Target, a Rieske 2Fe-2S domain-containing protein from Actinomycetota: MLELSFDSLVPGRPLKVNLDGNDVCVARVGDEVFAVGDLCSHADVSLSEGEVEDHFVECWLHGSKFDLRTGEPESFPATTAIPVYKTSRDGDTVTISLPENRK

Starting minibinder, 77 residues: RNLSPRRRRKIFRYYSERYGFKSEEDALRFNDALYIAAILKALGVKLTREDLRRIAERYFGGEEADRIADYMEDFLR

In silico complex, binder last:
Amino acid sequence: MLELSFDSLVPGRPLKVNLDGNDVCVARVGDEVFAVGDLCSHADVSLSEGEVEDHFVECWLHGSKFDLRTGEPESFPATTAIPVYKTSRDGDTVTISLPENRK
Amino acid sequence: RNLSPRRRRKIFRYYSERYGFKSEEDALRFNDALYIAAILKALGVKLTREDLRRIAERYFGGEEADRIADYMEDFLR
Repeated sequence: MLELSFDSLVPGRPLKVNLDGNDVCVARVGDEVFAVGDLCSHADVSLSEGEVEDHFVECWLHGSKFDLRTGEPESFPATTAIPVYKTSRDGDTVTISLPENRK
Repeated sequence: RNLSPRRRRKIFRYYSERYGFKSEEDALRFNDALYIAAILKALGVKLTREDLRRIAERYFGGEEADRIADYMEDFLR
């Protein structure tokens, strides 16, 4: 379990964090917070170094996009989903944790 | 091709570290060649080594084609 300040998150600017040994890409979209695996499924590239627009994070190598809500790739060349982590918010406190069963 | 300078430098570092590219232009050209192959693979096309060489030759010319195709094959493995 990891806690973050909601106000510290910049919309459209993803953040890399480590949760129990897993690199996680955290993204704020409006009043929502999403957490997905930080490694692009197409290449060993950090998604937190990419761009966020709407509910998608885009890898900077070949432009694969992933839906932050589901982890599913939206565009080629990625074809494999990335993990999605549990998020919750209570005021300014954002909590990120492992899902009970990693899907 | 409307890549920001920051993104261009990231791509250059990425391929320079892995394959030894010495110029940003060559790294970006390799990234474009690899993108074509990656898209074809994602669509289910089974790319042969000859296919990779043909793509490499289009982007780098015949003298470099085998070396570039080796890099592409390694990346796509």

The site lay mostly on target loops. The binder's first helix faced the target's Asp44, Val45, Glu49, Trp60 and Leu61. Its second helix reached Leu61, His62, Phe76 and Pro77, and Phe75 in its fourth rested on the target's Ala43 and Leu61. All structures and outcomes here were computed, and none was measured.

## Round 1: I39T+A42K

Once I39T+A42K was made, the predicted interaction was severely undermined. The binder's Ile39 and Ala42 had both packed against the target's Phe76 and Pro77. Thr39 only grazed Pro77, and Lys42 lay against Thr79 instead. These more polar residues probably suited the two nonpolar rings poorly, and the starting design remained the running best.

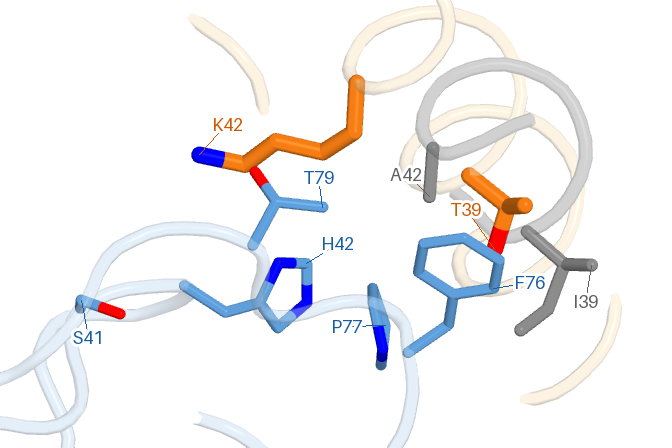
I39T+A42K near the target's Phe76, Pro77 and Thr79, with old side chains gray, new ones orange and target residues blue. Throughout, dashed lines are the polar contacts of just the one model drawn; only those that persist from model to model count as bonds in the text.

## Round 2: A38G+Y71L

Due to A38G+Y71L, the modelled interaction was essentially undisturbed. Removing the binder's Ala38 methyl left only faint contact with the target's Pro77 and His42, while position 71 had no steady contact either way. The binder's Tyr35 gained Pro77, perhaps offsetting packing lost by Leu34 and Phe75. Neither mutation was kept.

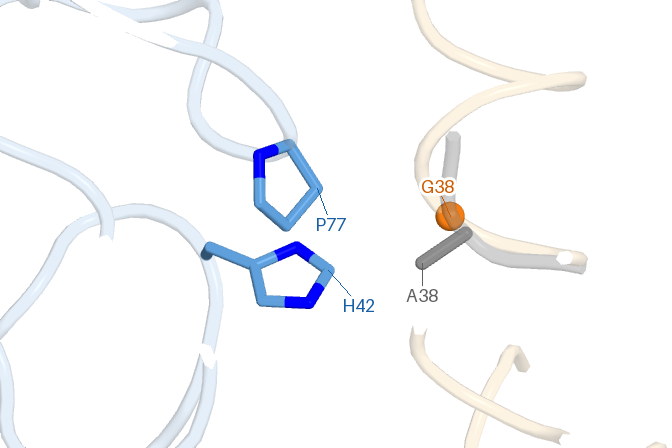
A38G beside the target's His42 and Pro77.

## Round 3: Y14L+N31R

For the Y14L+N31R variant, predicted binding was far worse, and the binder could not be placed reliably. Its Tyr14 had hydrogen-bonded to the target's Asp44 and covered Val45, Trp60 and Leu61. Its Asn31 had hydrogen-bonded to the Leu61 backbone and His62. Leucine lacks the hydroxyl and arginine is much longer than asparagine, so either could have been responsible.

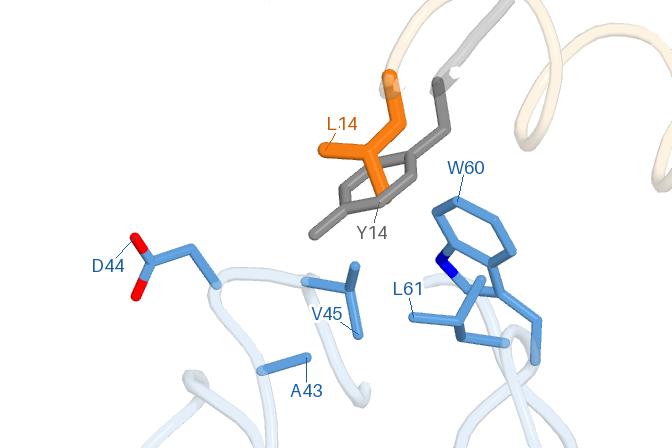
Y14L among the target's Asp44, Val45, Trp60 and Leu61.

## Round 4: K10L+I39V

Once K10L+I39V was made, the predicted interaction was strengthened, and this became the running best. The binder's Leu10 kept Lys10's packing on the target's Trp60, plausibly giving the indole a better hydrophobic partner. It lost the hydrogen bond to the Glu49 backbone, but the binder's Arg6 made one instead, and its Phe75 gained the target's His62. Val39 only brushed Phe76 and Pro77, so its contacts offered no explanation for the gain.

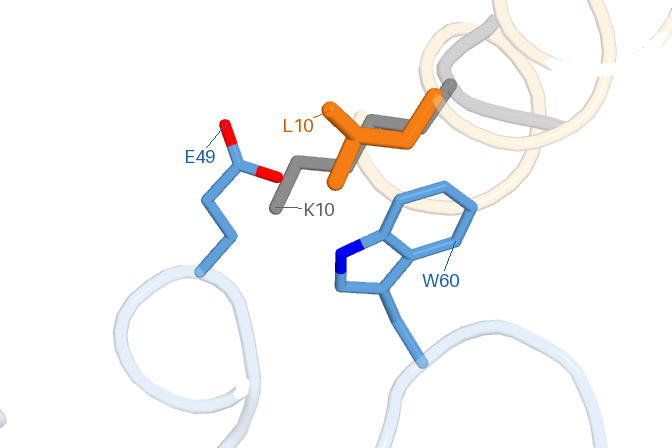
K10L beside the target's Glu49 and Trp60.

## Round 5: L10E+R13H

Due to L10E+R13H, the modelled interaction was badly undermined. The binder's Glu10 still lay on the target's Trp60, but His13 lost the salt bridge that Arg13 had made with Glu49. The binder's Arg6 lost its hydrogen bond, and Arg7 traded its bonds to Glu58 and the Trp60 backbone for a bridge to Glu51. Adding negative charge and removing positive charge probably clashed with this acidic surface.

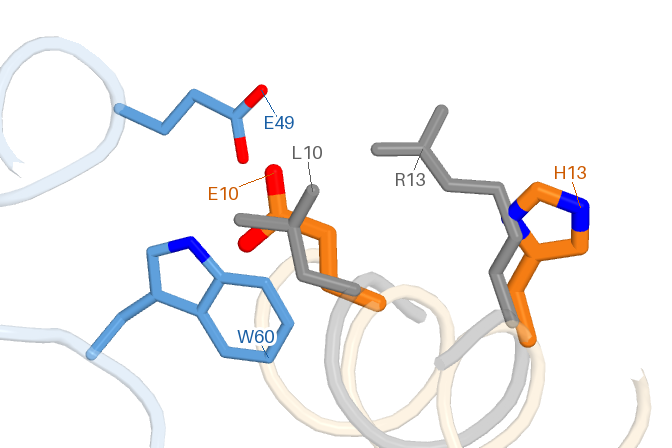
L10E+R13H near the target's Glu49 and Trp60.

## Round 6: R6K+N31E

For the R6K+N31E variant, predicted binding was far worse, with no trustworthy arrangement of the complex. Lysine kept the charge of the binder's Arg6, which had bonded to the target's Glu49 backbone. Glutamate was the harsher change, since it cannot donate hydrogen bonds as Asn31's amide can. Disruption at the target's Leu61 and His62 was therefore the likelier cause.

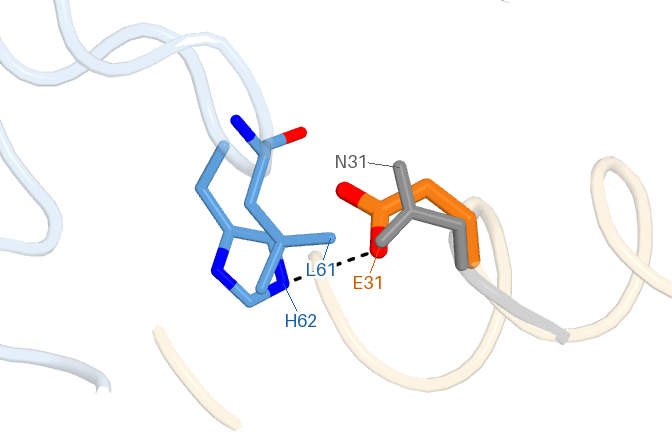
N31E beside the target's Leu61 and His62.

## Round 7: L10H+A38Q

Once L10H+A38Q was made, the predicted interaction was greatly weakened. The binder's His10 kept the target's Trp60 and added Glu49, while Gln38 kept Pro77 and added His42. However, the binder's Leu34 and Phe75 lost His62, and its Ala42 lost Pro77. The bulkier glutamine may have displaced its neighbors, though the more polar residue on Trp60 could also have contributed.

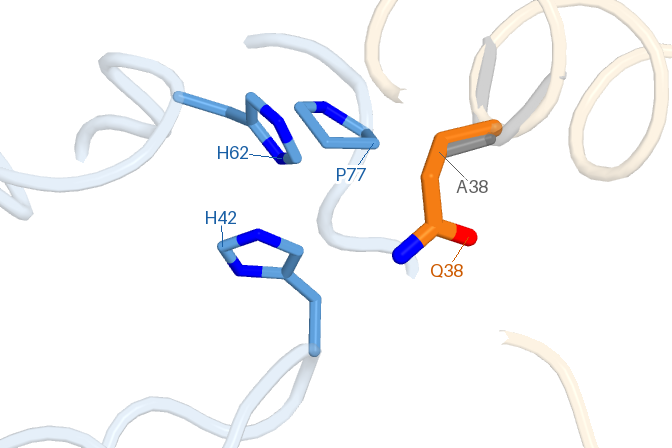
A38Q near the target's His42, His62 and Pro77.

## Round 8: R1E+R7M

Due to R1E+R7M, the computed interaction suffered heavily. Binder position 1 had no steady contact before or after, which pointed to position 7. Met7 packed against the target's Trp60 and Glu51 but lost Arg7's salt bridge to Glu58 and hydrogen bond to the Trp60 backbone. Packing apparently could not replace the guanidinium group.

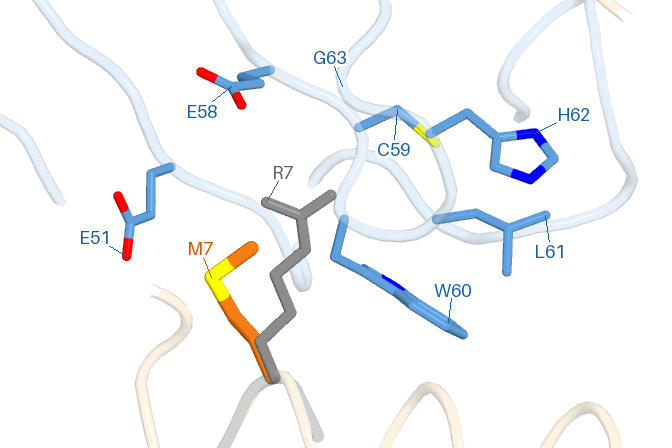
R7M among the target's Glu51, Glu58 and Trp60.

## Round 9: A42M+L43E

For the A42M+L43E variant, predicted binding was far worse. The binder's Met42 kept the target's Phe76 but exchanged Pro77 for Thr79, resembling the shift seen with Lys42. Glu43 lost Leu43's packing on Phe76. Position 42 may have had little room for a long side chain, and a carboxylate is a poor partner for an aromatic face.

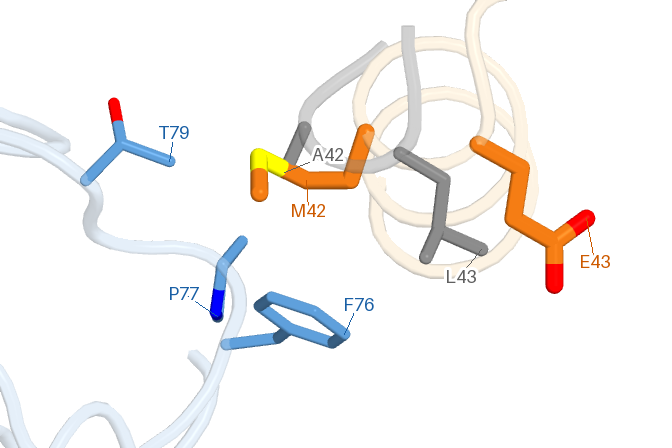
A42M+L43E near the target's Phe76, Pro77 and Thr79.

## Round 10: I11F+N31T

Once I11F+N31T was made, the predicted interaction deteriorated sharply, and no dependable binding position emerged. Phenylalanine might have crowded the target's Trp60, where the binder's Ile11 had packed, and threonine was probably too short to reproduce Asn31's hydrogen bonds. Every Asn31 replacement had now ended this way, although each came with another mutation.

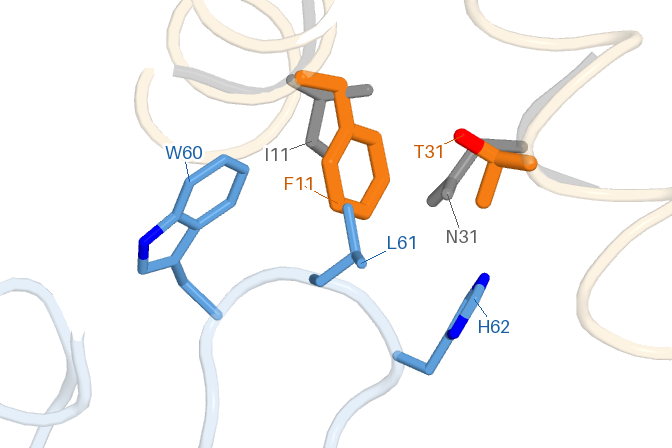
I11F+N31T beside the target's Trp60, Leu61 and His62.

## Round 11: R13Q+Y15S

Due to R13Q+Y15S, the modelled interaction was undermined. The binder's Gln13 lost the salt bridge to the target's Glu49, and Ser15 lost Tyr15's packing on Leu61. Missing charge and missing bulk could both have mattered, and a new contact between the binder's Phe75 and the target's His42 did not compensate.

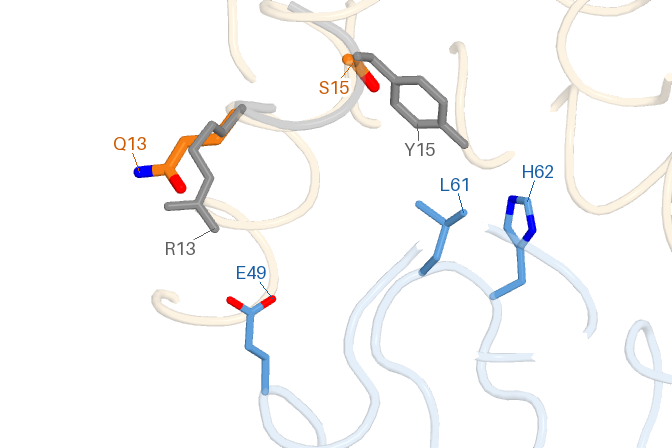
R13Q+Y15S near the target's Glu49 and Leu61.

## Round 12: R13L+F75L

For the R13L+F75L variant, predicted binding was worse. The binder's Leu13 also gave up the Glu49 bridge. Its Phe75 had spanned the target's Ala43, Leu61 and His62, whereas Leu75 held none steadily. Hydrophobicity alone seemed insufficient there without the ring's reach.

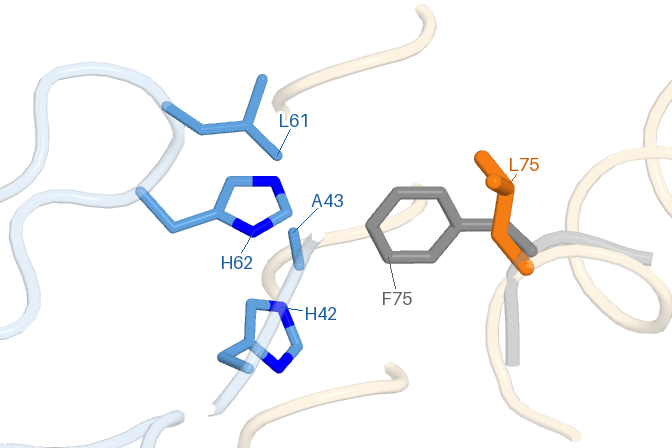
F75L near the target's Ala43, Leu61 and His62.

## Round 13: L34E+Y35S

Once L34E+Y35S was made, the predicted interaction was weakened. The binder's Glu34 replaced packing on the target's His62 with a hydrogen bond, while Ser35 kept His62 but lost Pro77. The binder's Asn31 also lost its backbone hydrogen bond to His62. The new polar bond apparently did not repay these losses.

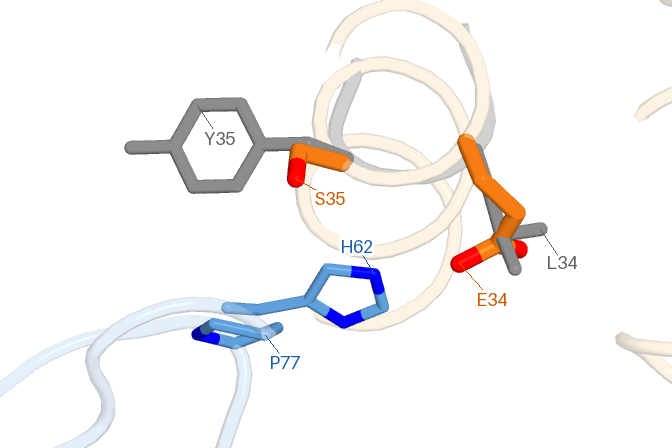
L34E+Y35S beside the target's His62 and Pro77.

## Round 14: I11M+F75M

Due to I11M+F75M, the modelled interaction was severely undermined. The binder's Met11 still packed on the target's Trp60, but Met75 merely skimmed Leu61 and lost Ala43 and His62. This again suggested a need for the ring at position 75, although flexible methionine may also have fitted Trp60 less snugly than isoleucine.

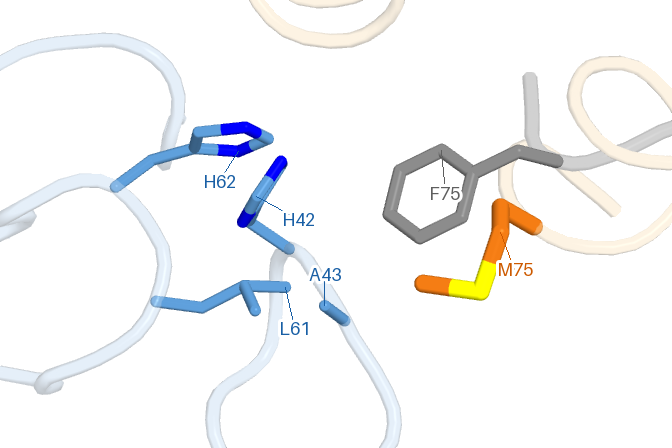
F75M near the target's Ala43, Leu61 and His62.

## Round 15: Y14H+Y15F

For the Y14H+Y15F variant, predicted binding was worse. The binder's Phe15 preserved packing on the target's Leu61, but His14 lost that residue while keeping Val45 and Trp60. The binder's Arg18 also lost its salt bridge to Asp44, and Phe75 lost His62. The smaller ring at position 14 seemed the likelier cause.

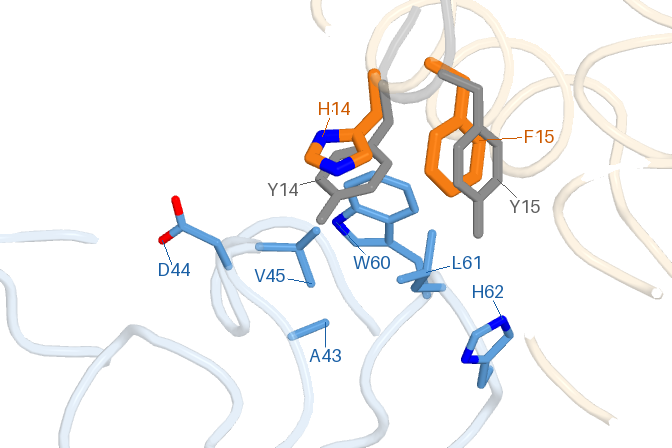
Y14H+Y15F among the target's Asp44, Val45, Trp60 and Leu61.

## Round 16: A38S+L43K

Once A38S+L43K was made, the predicted interaction was strengthened, giving a new running best. The binder's Ser38 stayed on the target's Pro77 and Lys43 stayed on Phe76. Its Val39 now packed on Phe76 too, and its Phe75 gained the target's His42. Serine is small, and lysine, unlike glutamate, offers an aromatic ring a long aliphatic stem and a positive charge. Either could have helped.

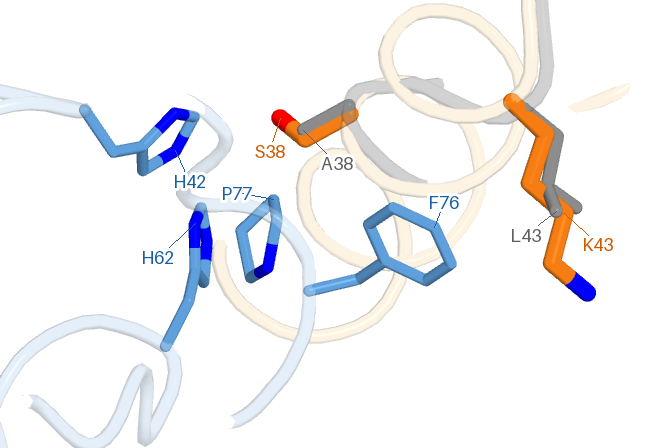
A38S+L43K near the target's His42, Phe76 and Pro77.

## The resulting design

The best design overall carried K10L+A38S+I39V+L43K. It had a confidently modelled interface and was predicted to bind far better than the start.

Final sequence: RNLSPRRRRLIFRYYSERYGFKSEEDALRFNDALYIASVLKAKGVKLTREDLRRIAERYFGGEEADRIADYMEDFLR

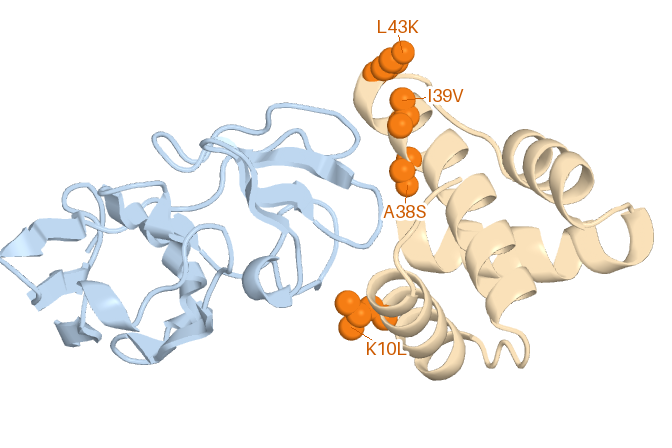
The whole final complex, with the target pale blue, the binder pale orange and side chains that differed from the start as orange spheres.

## What the target wanted

Because mutations came in pairs, preferences at single positions remained inferences. Around the target's Trp60 and Leu61, the predictions favored hydrophobic packing from the binder's Leu10, Ile11, Tyr14 and Phe75, with an aromatic residue at position 15. Nearby, they favored binder arginines: Arg6 for the Glu49 backbone, Arg7 for Glu58 and Arg18 for Asp44. Replacing Arg13 always accompanied a decline, although its salt bridge was not among the final contacts.

At the target's Leu61 and His62, the predictions favored keeping the binder's hydrogen-bonding Asn31, supported by Leu34 and Tyr35. Against Phe76 and Pro77, they favored small side chains at binder positions 38 and 42, and valine at 39 and lysine at 43 featured in the improvements.

The changes to avoid, by these predictions, were replacing Asn31, removing the binder's aromatic rings at the interface, lengthening positions 38 or 42, and introducing glutamate at 10, 34 or 43.